A nanobody against a Pseudopedobacter lipase helper protein

The nanobody covers a surface with two parts: an extended stretch near the start of the target chain, and neighbouring helices that display aromatic and positively charged side chains. The target is a lipase helper protein from Pseudopedobacter, possibly just one domain of it.

Target sequence: MKRFFVTASLAMGLLMSAYAQDQKPAVKIPYYSQEFLDELKATPEQKAAINKLMDDFKAESKKVKANTALSEDEKKAEIAKLTKDRTAAYYKVLNEEQNQYIKTKRKQLATEATQTN

Starting nanobody sequence: EVQLLESGGGLVQPGGSLRLSCAASGRPVSELIMAWFRQAPGKERELVSEISLDGSITYADSVKGRFTISRDNSKNTLYLQMNSLKPEDTAVYYCNAVRFDDEYMNIYWGQGTLVTVSS

The two are predicted to dock like this:
């Protein structure tokens, strides 16, 4: 009985592990963190603008979530729009060199994740 | 979570055409920054073309006028139409997607599809 439970658990675990090993994990950049903004060489004005974008998003998101006149699907749509607008504004705060750095970092981090595995 | 699966690569003669597809799952392609990258043997991965969130499109200079990026929201698929192919276009082509959430820029890659342009 214990051998069958261990075998079933190992088989399930092996299947889950095999699927996880075949799928590459997402590379994540904490794009508004102080460390990342320093890496971009963001100016104090740019940092303040980005912090305001995050604060404004948080405030507007909270209003949407609390709005009882919206269905759950409508809330999702509004949050998606707020996210899209914040992302576009984030790139507009940055100059061309900083935006190019992010594109290069995208490529570099994908390569490093593959090598770490 | 977003998963990307490329297809459509193969062997083609110079001057020929191929269309690459990248099937996305987990999120609508309309919510993603999507791009094609390529990596030739012995070279660094390079951006080929990108569609930004506002729908604006960029191309690498080496492919302008020959390649066309597009997406089909109903099929949740990104395409790269490659015309007038040259031997220097030989590479593994990778689909790339970027999704922003509250904390992270989340970056996703497909497995790649090989394009070989040879006589």

Residues are numbered sequentially along each chain, without an antibody numbering scheme. All structures and all gains or losses in binding come from computation, and none has been checked by experiment.

At the start, the binder's CDR3 loop runs along the target's extended stretch, where binder Met105 and Ile107 form backbone hydrogen bonds with target Ile29 and Val27. On the helices, target Arg106 meets binder Glu50, Asn96, Val98 and Ile107, while target Lys107 pairs with framework Glu44. Each variant is compared with the running best, initially this starting design.

The first variant carries Phe100His in CDR3, and the modelled interface improves greatly. Histidine keeps phenylalanine's packing against target Tyr31, Thr87 and Tyr91 and adds a hydrogen bond to Tyr91, although binder Asp102 stops packing against target Phe57. A ring with polar nitrogens probably suits a site lined with hydroxyl groups. This becomes the running best.

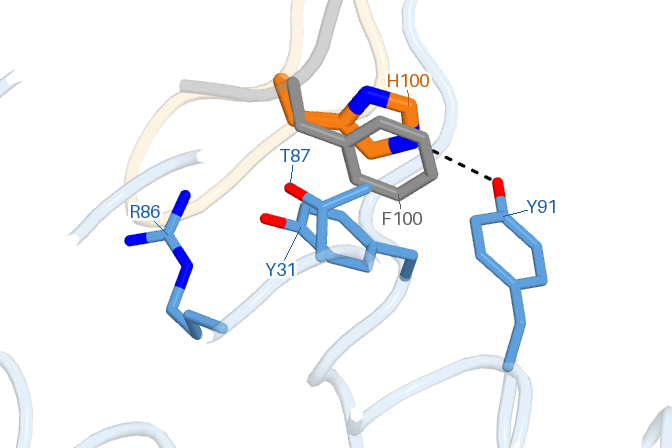
Phe100His beside target Tyr31, Arg86, Thr87 and Tyr91, with the old side chain gray, the new one orange and target residues blue. Dashes in these pictures mark polar contacts in a single prediction; some don't hold up in repeat predictions, and the text doesn't count them.

Leu53Tyr in CDR2 and Tyr104Ile in CDR3 together leave predicted binding about the same. Tyr53 keeps target Thr87 but loses Lys84, and Ile104 keeps target Lys28 and Pro30 but loses Ile29. New hydrogen bonds from neighbouring CDR3 residues may offset the reduced packing. Neither mutation is kept.

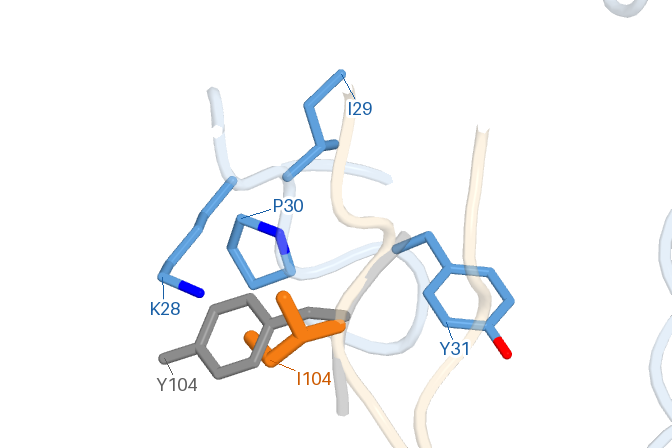
Tyr104Ile with target Lys28, Ile29, Pro30 and Tyr31.

Glu103Lys reverses a charge in CDR3, and the modelled interface is essentially unchanged. Both side chains only graze the target around Ile29 to Tyr31, which probably explains why the charge matters so little. The running best stands.

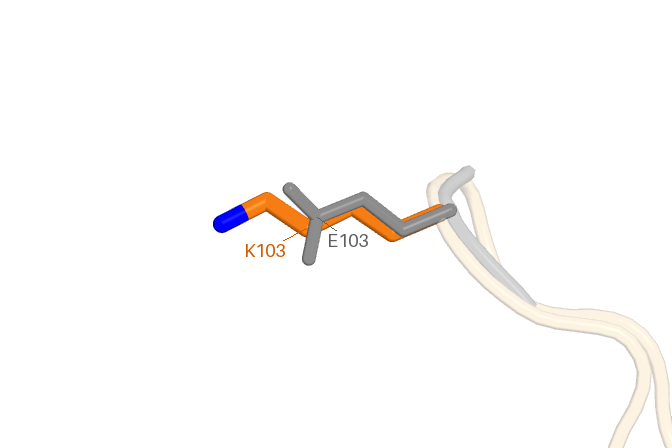
Glu103Lys, with no target residue near enough to be drawn.

Glu50Tyr, in CDR2, is expected to hurt binding badly. Glutamate forms a salt bridge with target Arg106, whereas the tyrosine variant cannot be placed on the target with confidence. Losing the charge and adding a bulky ring are both plausible causes, but there is no reliable structure to inspect. Glu50 stays.

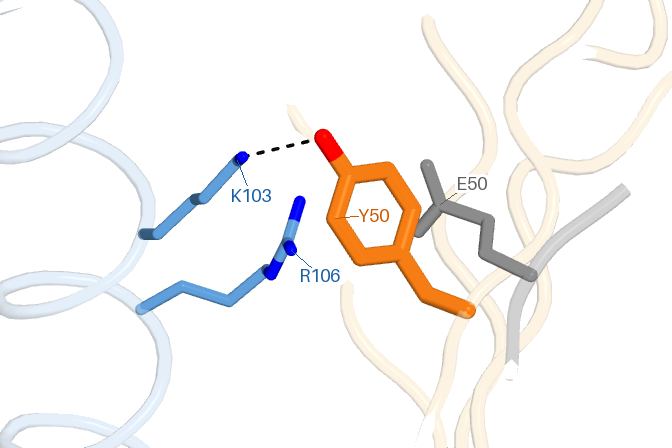
Glu50Tyr near target Lys103 and Arg106.

With His100Trp and Asp102Trp, the modelled interface deteriorates sharply. Trp100 adds packing against target Tyr90 but gives up the hydrogen bond to Tyr91. Trp102 reaches target Phe57 and Lys58, where aspartate made little contact. Two large rings may be too much for this part of the loop, though their effects cannot be separated. Both are discarded.

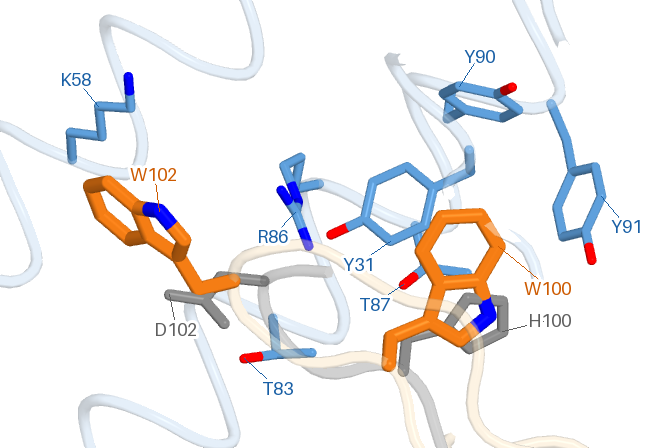
His100Trp and Asp102Trp among target Tyr31, Lys58, Arg86, Thr87, Tyr90 and Tyr91.

The CDR3 pair Asp101Glu and Ile107Phe is expected to hurt. The longer Glu101 loses the backbone hydrogen bonds to target Tyr31 and Arg86, although binder residues 102 and 103 pick up bonds to those partners. Phe107 reaches target Leu109 but loses both packing and backbone pairing with Val27. Either mutation could be unsettling the loop, and neither is kept.

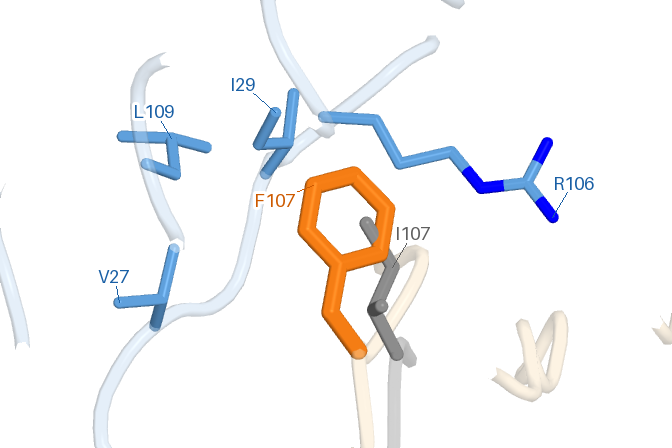
Ile107Phe with target Val27, Ile29, Arg106 and Leu109.

Asn96Ser with Tyr104Phe makes no clear difference to the modelled interface. Serine loses asparagine's hydrogen bond to target Arg106, while Phe104 packs against target Lys28, Ile29 and Pro30 just as tyrosine does. Other contacts shift in both directions, including loss of binder Glu44's salt bridge. The Asn96 bond and the Tyr104 hydroxyl appear dispensable, but the running best is unchanged.

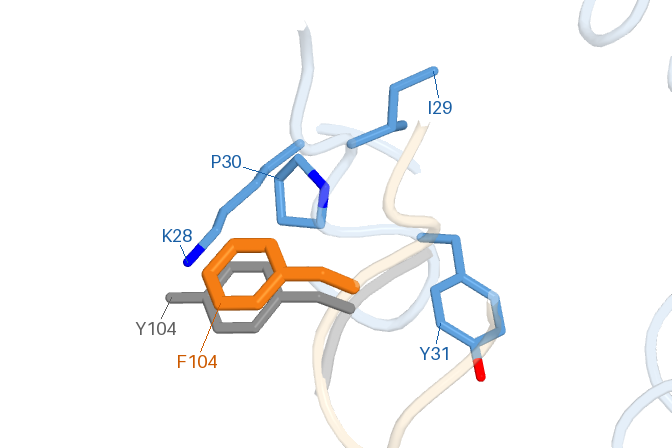
Tyr104Phe beside target Lys28, Ile29, Pro30 and Tyr31.

Val98Leu combined with Glu103Lys is expected to help. Leucine, like valine, packs against target Arg106, and position 103 still only skims the target. Since Glu103Lys alone made no difference, leucine is the likelier source of the gain, perhaps because its longer side chain fits the arginine more closely. Both mutations enter the running best.

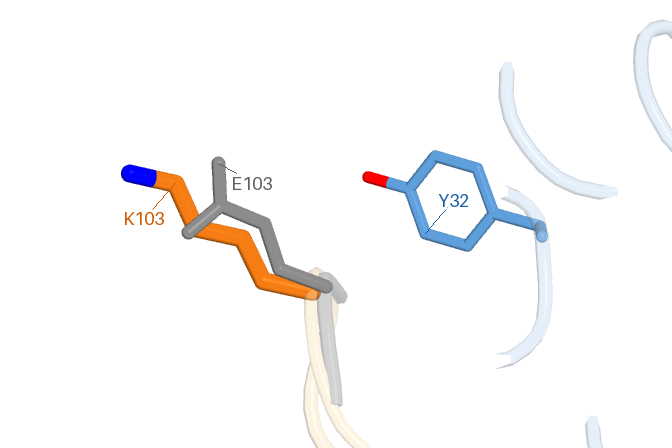
Glu103Lys near target Tyr32.

The modelled interface deteriorates with Leu98Ile and Ile107Val. Ile98 still lies against target Arg106. The shorter Val107 keeps its packing and backbone bond with target Val27 but no longer reaches Ile29. This variant alone cannot show which mutation is responsible, and both are set aside.

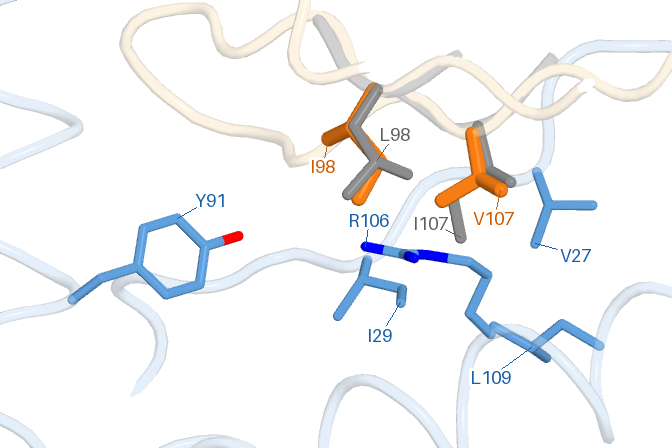
Ile107Val and Leu98Ile with target Val27, Ile29, Tyr91, Arg106 and Leu109.

Tyr104His is expected to hurt. Histidine keeps the packing against target Lys28 and Pro30 and adds Ile29, while binder Arg45 loses touch with target Ala110. These contacts offer no clear explanation. Because isoleucine and phenylalanine were tolerated in paired variants, the position may prefer a more hydrophobic side chain. Tyr104 remains.

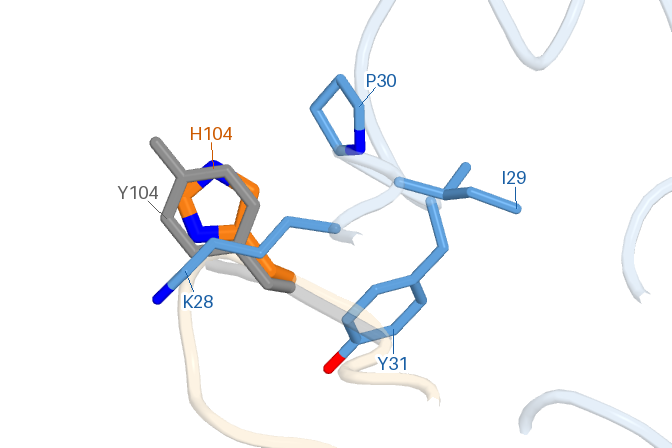
Tyr104His alongside target Lys28, Ile29, Pro30 and Tyr31.

When Ile57Thr in CDR2 accompanies Leu98Ile, the modelled interface deteriorates. Binder position 57 has no consistent contact with the target in either form, and position 98 still packs against target Arg106. Suspicion falls on Ile98, now present in two unfavourable pairs. Neither mutation is carried forward.

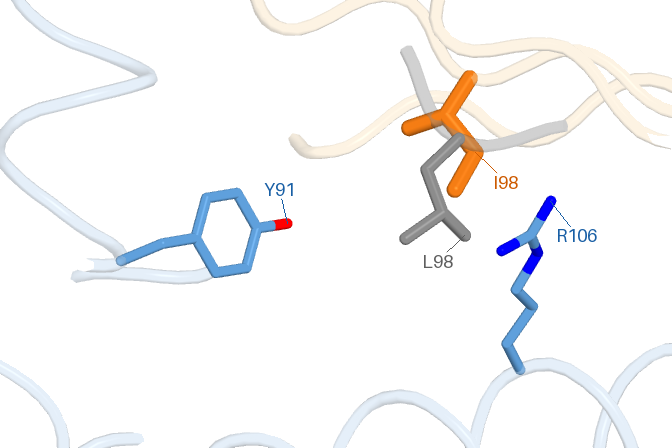
Leu98Ile near target Tyr91 and Arg106.

Asp102Ile with Ile107Phe is expected to hurt. Ile102 gains packing against target Met54 and Phe57 and a backbone bond to Arg86, while Phe107 keeps its hold on target Val27 and Ile29 and adds Arg106 and Leu109. However, binder Leu53 lifts off target Lys84 and Thr87, and binder Leu98 leaves Arg106. The local gains seem to cost fit elsewhere, and the running best holds.

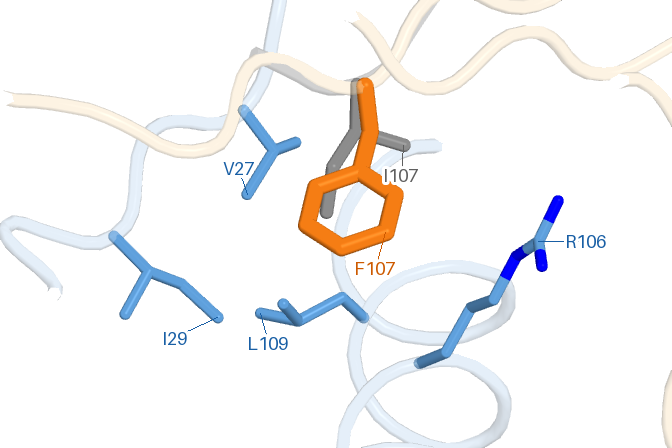
Ile107Phe, with the old binder superimposed on the new pose, beside target Val27, Ile29, Arg106 and Leu109.

Leu98Ile now appears alone, and the modelled interface deteriorates. Packing against target Arg106 persists, though binder Arg45 loses target Ala110. Isoleucine, like the original valine, branches right next to the backbone, which may fit less well than leucine's more distant fork. This mutation could account for both earlier setbacks that included it, so Leu98 stays.

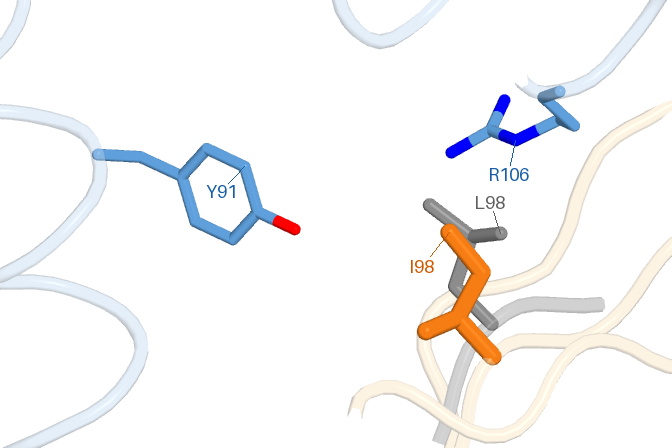
Leu98Ile with target Tyr91 and Arg106.

Glu50Tyr together with Asn106Tyr in CDR3 is expected to hurt severely. In the running best, Glu50 pairs with target Arg106, and binder Asn106 only brushes target Ala26 to Lys28. The variant has no dependable modelled arrangement. Glu50Tyr did the same alone, so little can be learned about Asn106Tyr, and both are dropped.

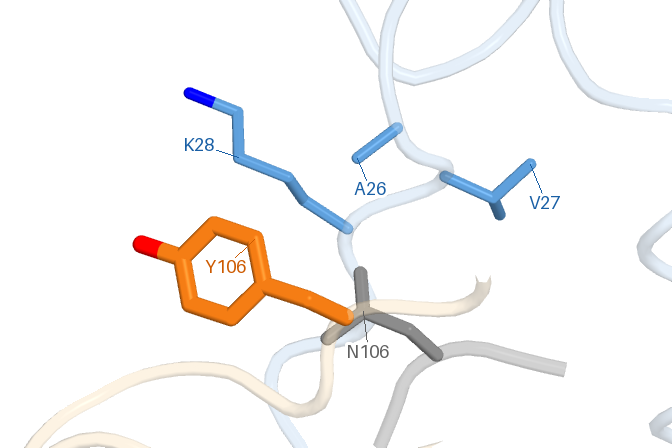
Asn106Tyr near target Ala26, Val27 and Lys28.

With Ser30Glu in CDR1 and Leu98Gln, the modelled interface deteriorates. Glu30 stays at the fringe of target Lys84, as serine does, without forming a salt bridge. Gln98 keeps the packing against target Arg106 and adds a hydrogen bond to it, and binder Asp102 gains a salt bridge with target Arg86. The added contacts do not explain the decline, and the pair is not kept.

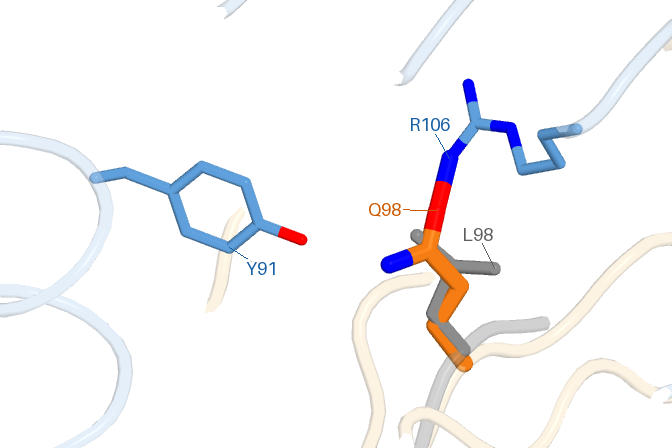
Leu98Gln beside target Tyr91 and Arg106.

Met105Val, in CDR3, is expected to hurt greatly. Valine preserves the backbone bond to target Ile29 and the packing against Ile29 and Tyr31, but falls short of target Ile102. Methionine's long, flexible side chain probably fills a hydrophobic space between the extended stretch and the helix, which valine leaves partly empty. Met105 is retained.

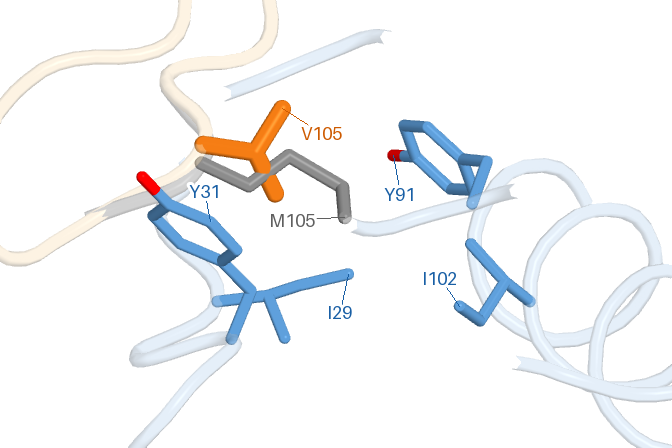
Met105Val among target Ile29, Tyr31, Tyr91 and Ile102.

On its own, Leu98Gln is expected to hurt. Glutamine again packs against target Arg106 and hydrogen bonds to it, and binder Asp102 again pairs with target Arg86. Meanwhile, binder Asn96 loses its bond to Arg106 and binder Arg45 leaves target Ala110. Burying a polar amide where leucine sat may cost more than the new bond repays. The running best keeps leucine.

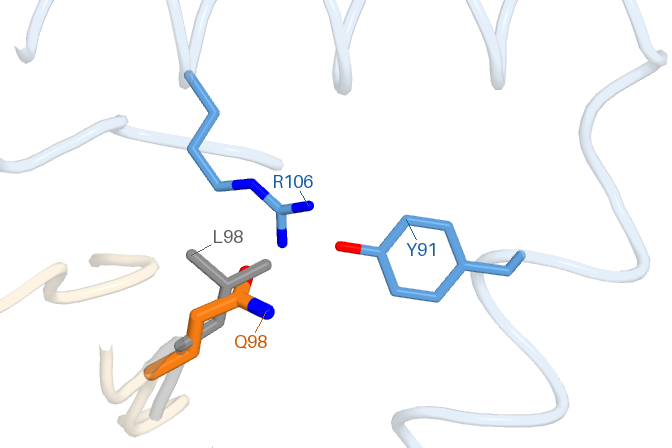
Leu98Gln with target Tyr91 and Arg106.

Ala35Glu in CDR1 and Tyr108Asn in CDR3 leave predicted binding roughly level. Glu35 forms a salt bridge with target Arg106, but binder Phe37 and Asn96 lose their contacts with that arginine. Asn108 largely gives up tyrosine's packing against target Ala26. These losses may cancel the new bridge and other gains along CDR3, and neither mutation is adopted.

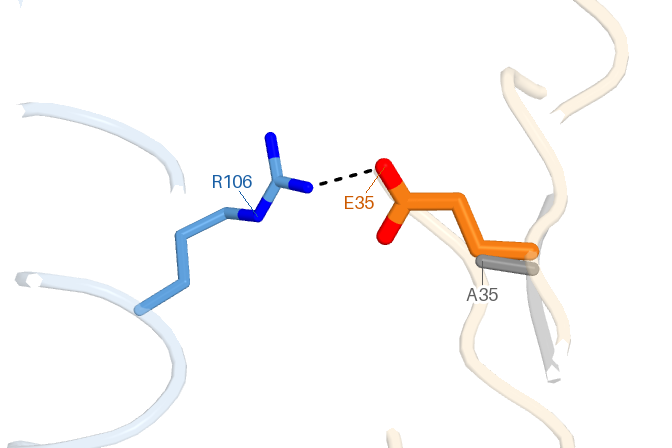
Ala35Glu next to target Arg106.

With Arg99Tyr and Ile107Val, both in CDR3, the modelled interface improves. Arg99 has no lasting target contact, whereas tyrosine packs against target Thr83. Val107 keeps its packing and backbone bond with target Val27 and trades Ile29 for Arg106. Binder Asp102 gains a salt bridge with target Arg86, and binder Tyr104 packs against Ile29. Neither mutation was tried alone, so the credit belongs to the pair, which joins the running best.

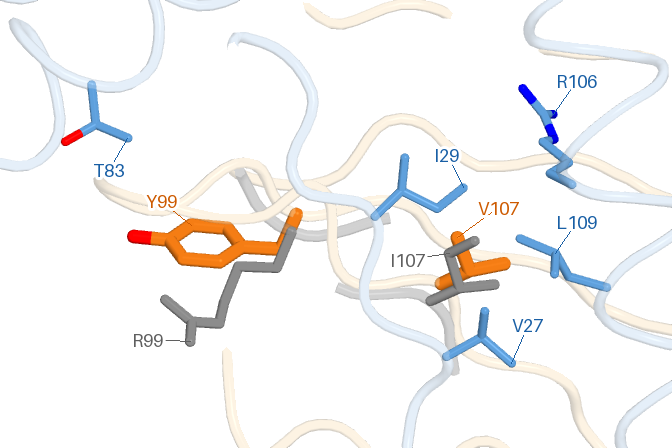
Ile107Val and Arg99Tyr with target Val27, Ile29, Thr83, Arg106 and Leu109.

That variant is the best overall. It carries Val98Leu, Arg99Tyr, Phe100His, Glu103Lys and Ile107Val, all in CDR3. Its interface is modelled with confidence, and it is predicted to bind far better than the starting design.

Final nanobody sequence: EVQLLESGGGLVQPGGSLRLSCAASGRPVSELIMAWFRQAPGKERELVSEISLDGSITYADSVKGRFTISRDNSKNTLYLQMNSLKPEDTAVYYCNALYHDDKYMNVYWGQGTLVTVSS

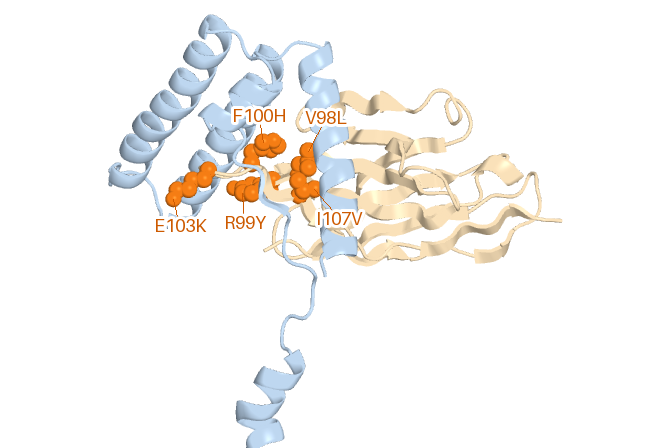
The whole final complex, with the target pale blue, the binder pale orange and side chains that differ from the start as orange spheres.

For this target, the predictions favor a CDR3 that pairs its backbone with target Val27 and Ile29 and holds a long hydrophobic side chain, Met105, against target Ile29, Tyr31 and Ile102. At binder position 100 they favor histidine, a compact ring that both packs against target Tyr91 and hydrogen bonds to it. Around target Arg106, they favor the negative charge of binder Glu50 and the nonpolar shape of Leu98. Binder Tyr99 with Val107 is a favorable combination, position 104 seems to suit a largely hydrophobic residue, and position 103 accepts either charge.

The predictions argue against tyrosine at binder position 50, valine at 105, isoleucine or glutamine at 98, and histidine at 104. They also disfavor the tryptophan pair at 100 and 102 and both variants containing Phe107, although those mutations were never isolated. Extra contacts often bring no predicted gain here, so the favored side chains are those that fit their site while leaving the rest of the interface in place.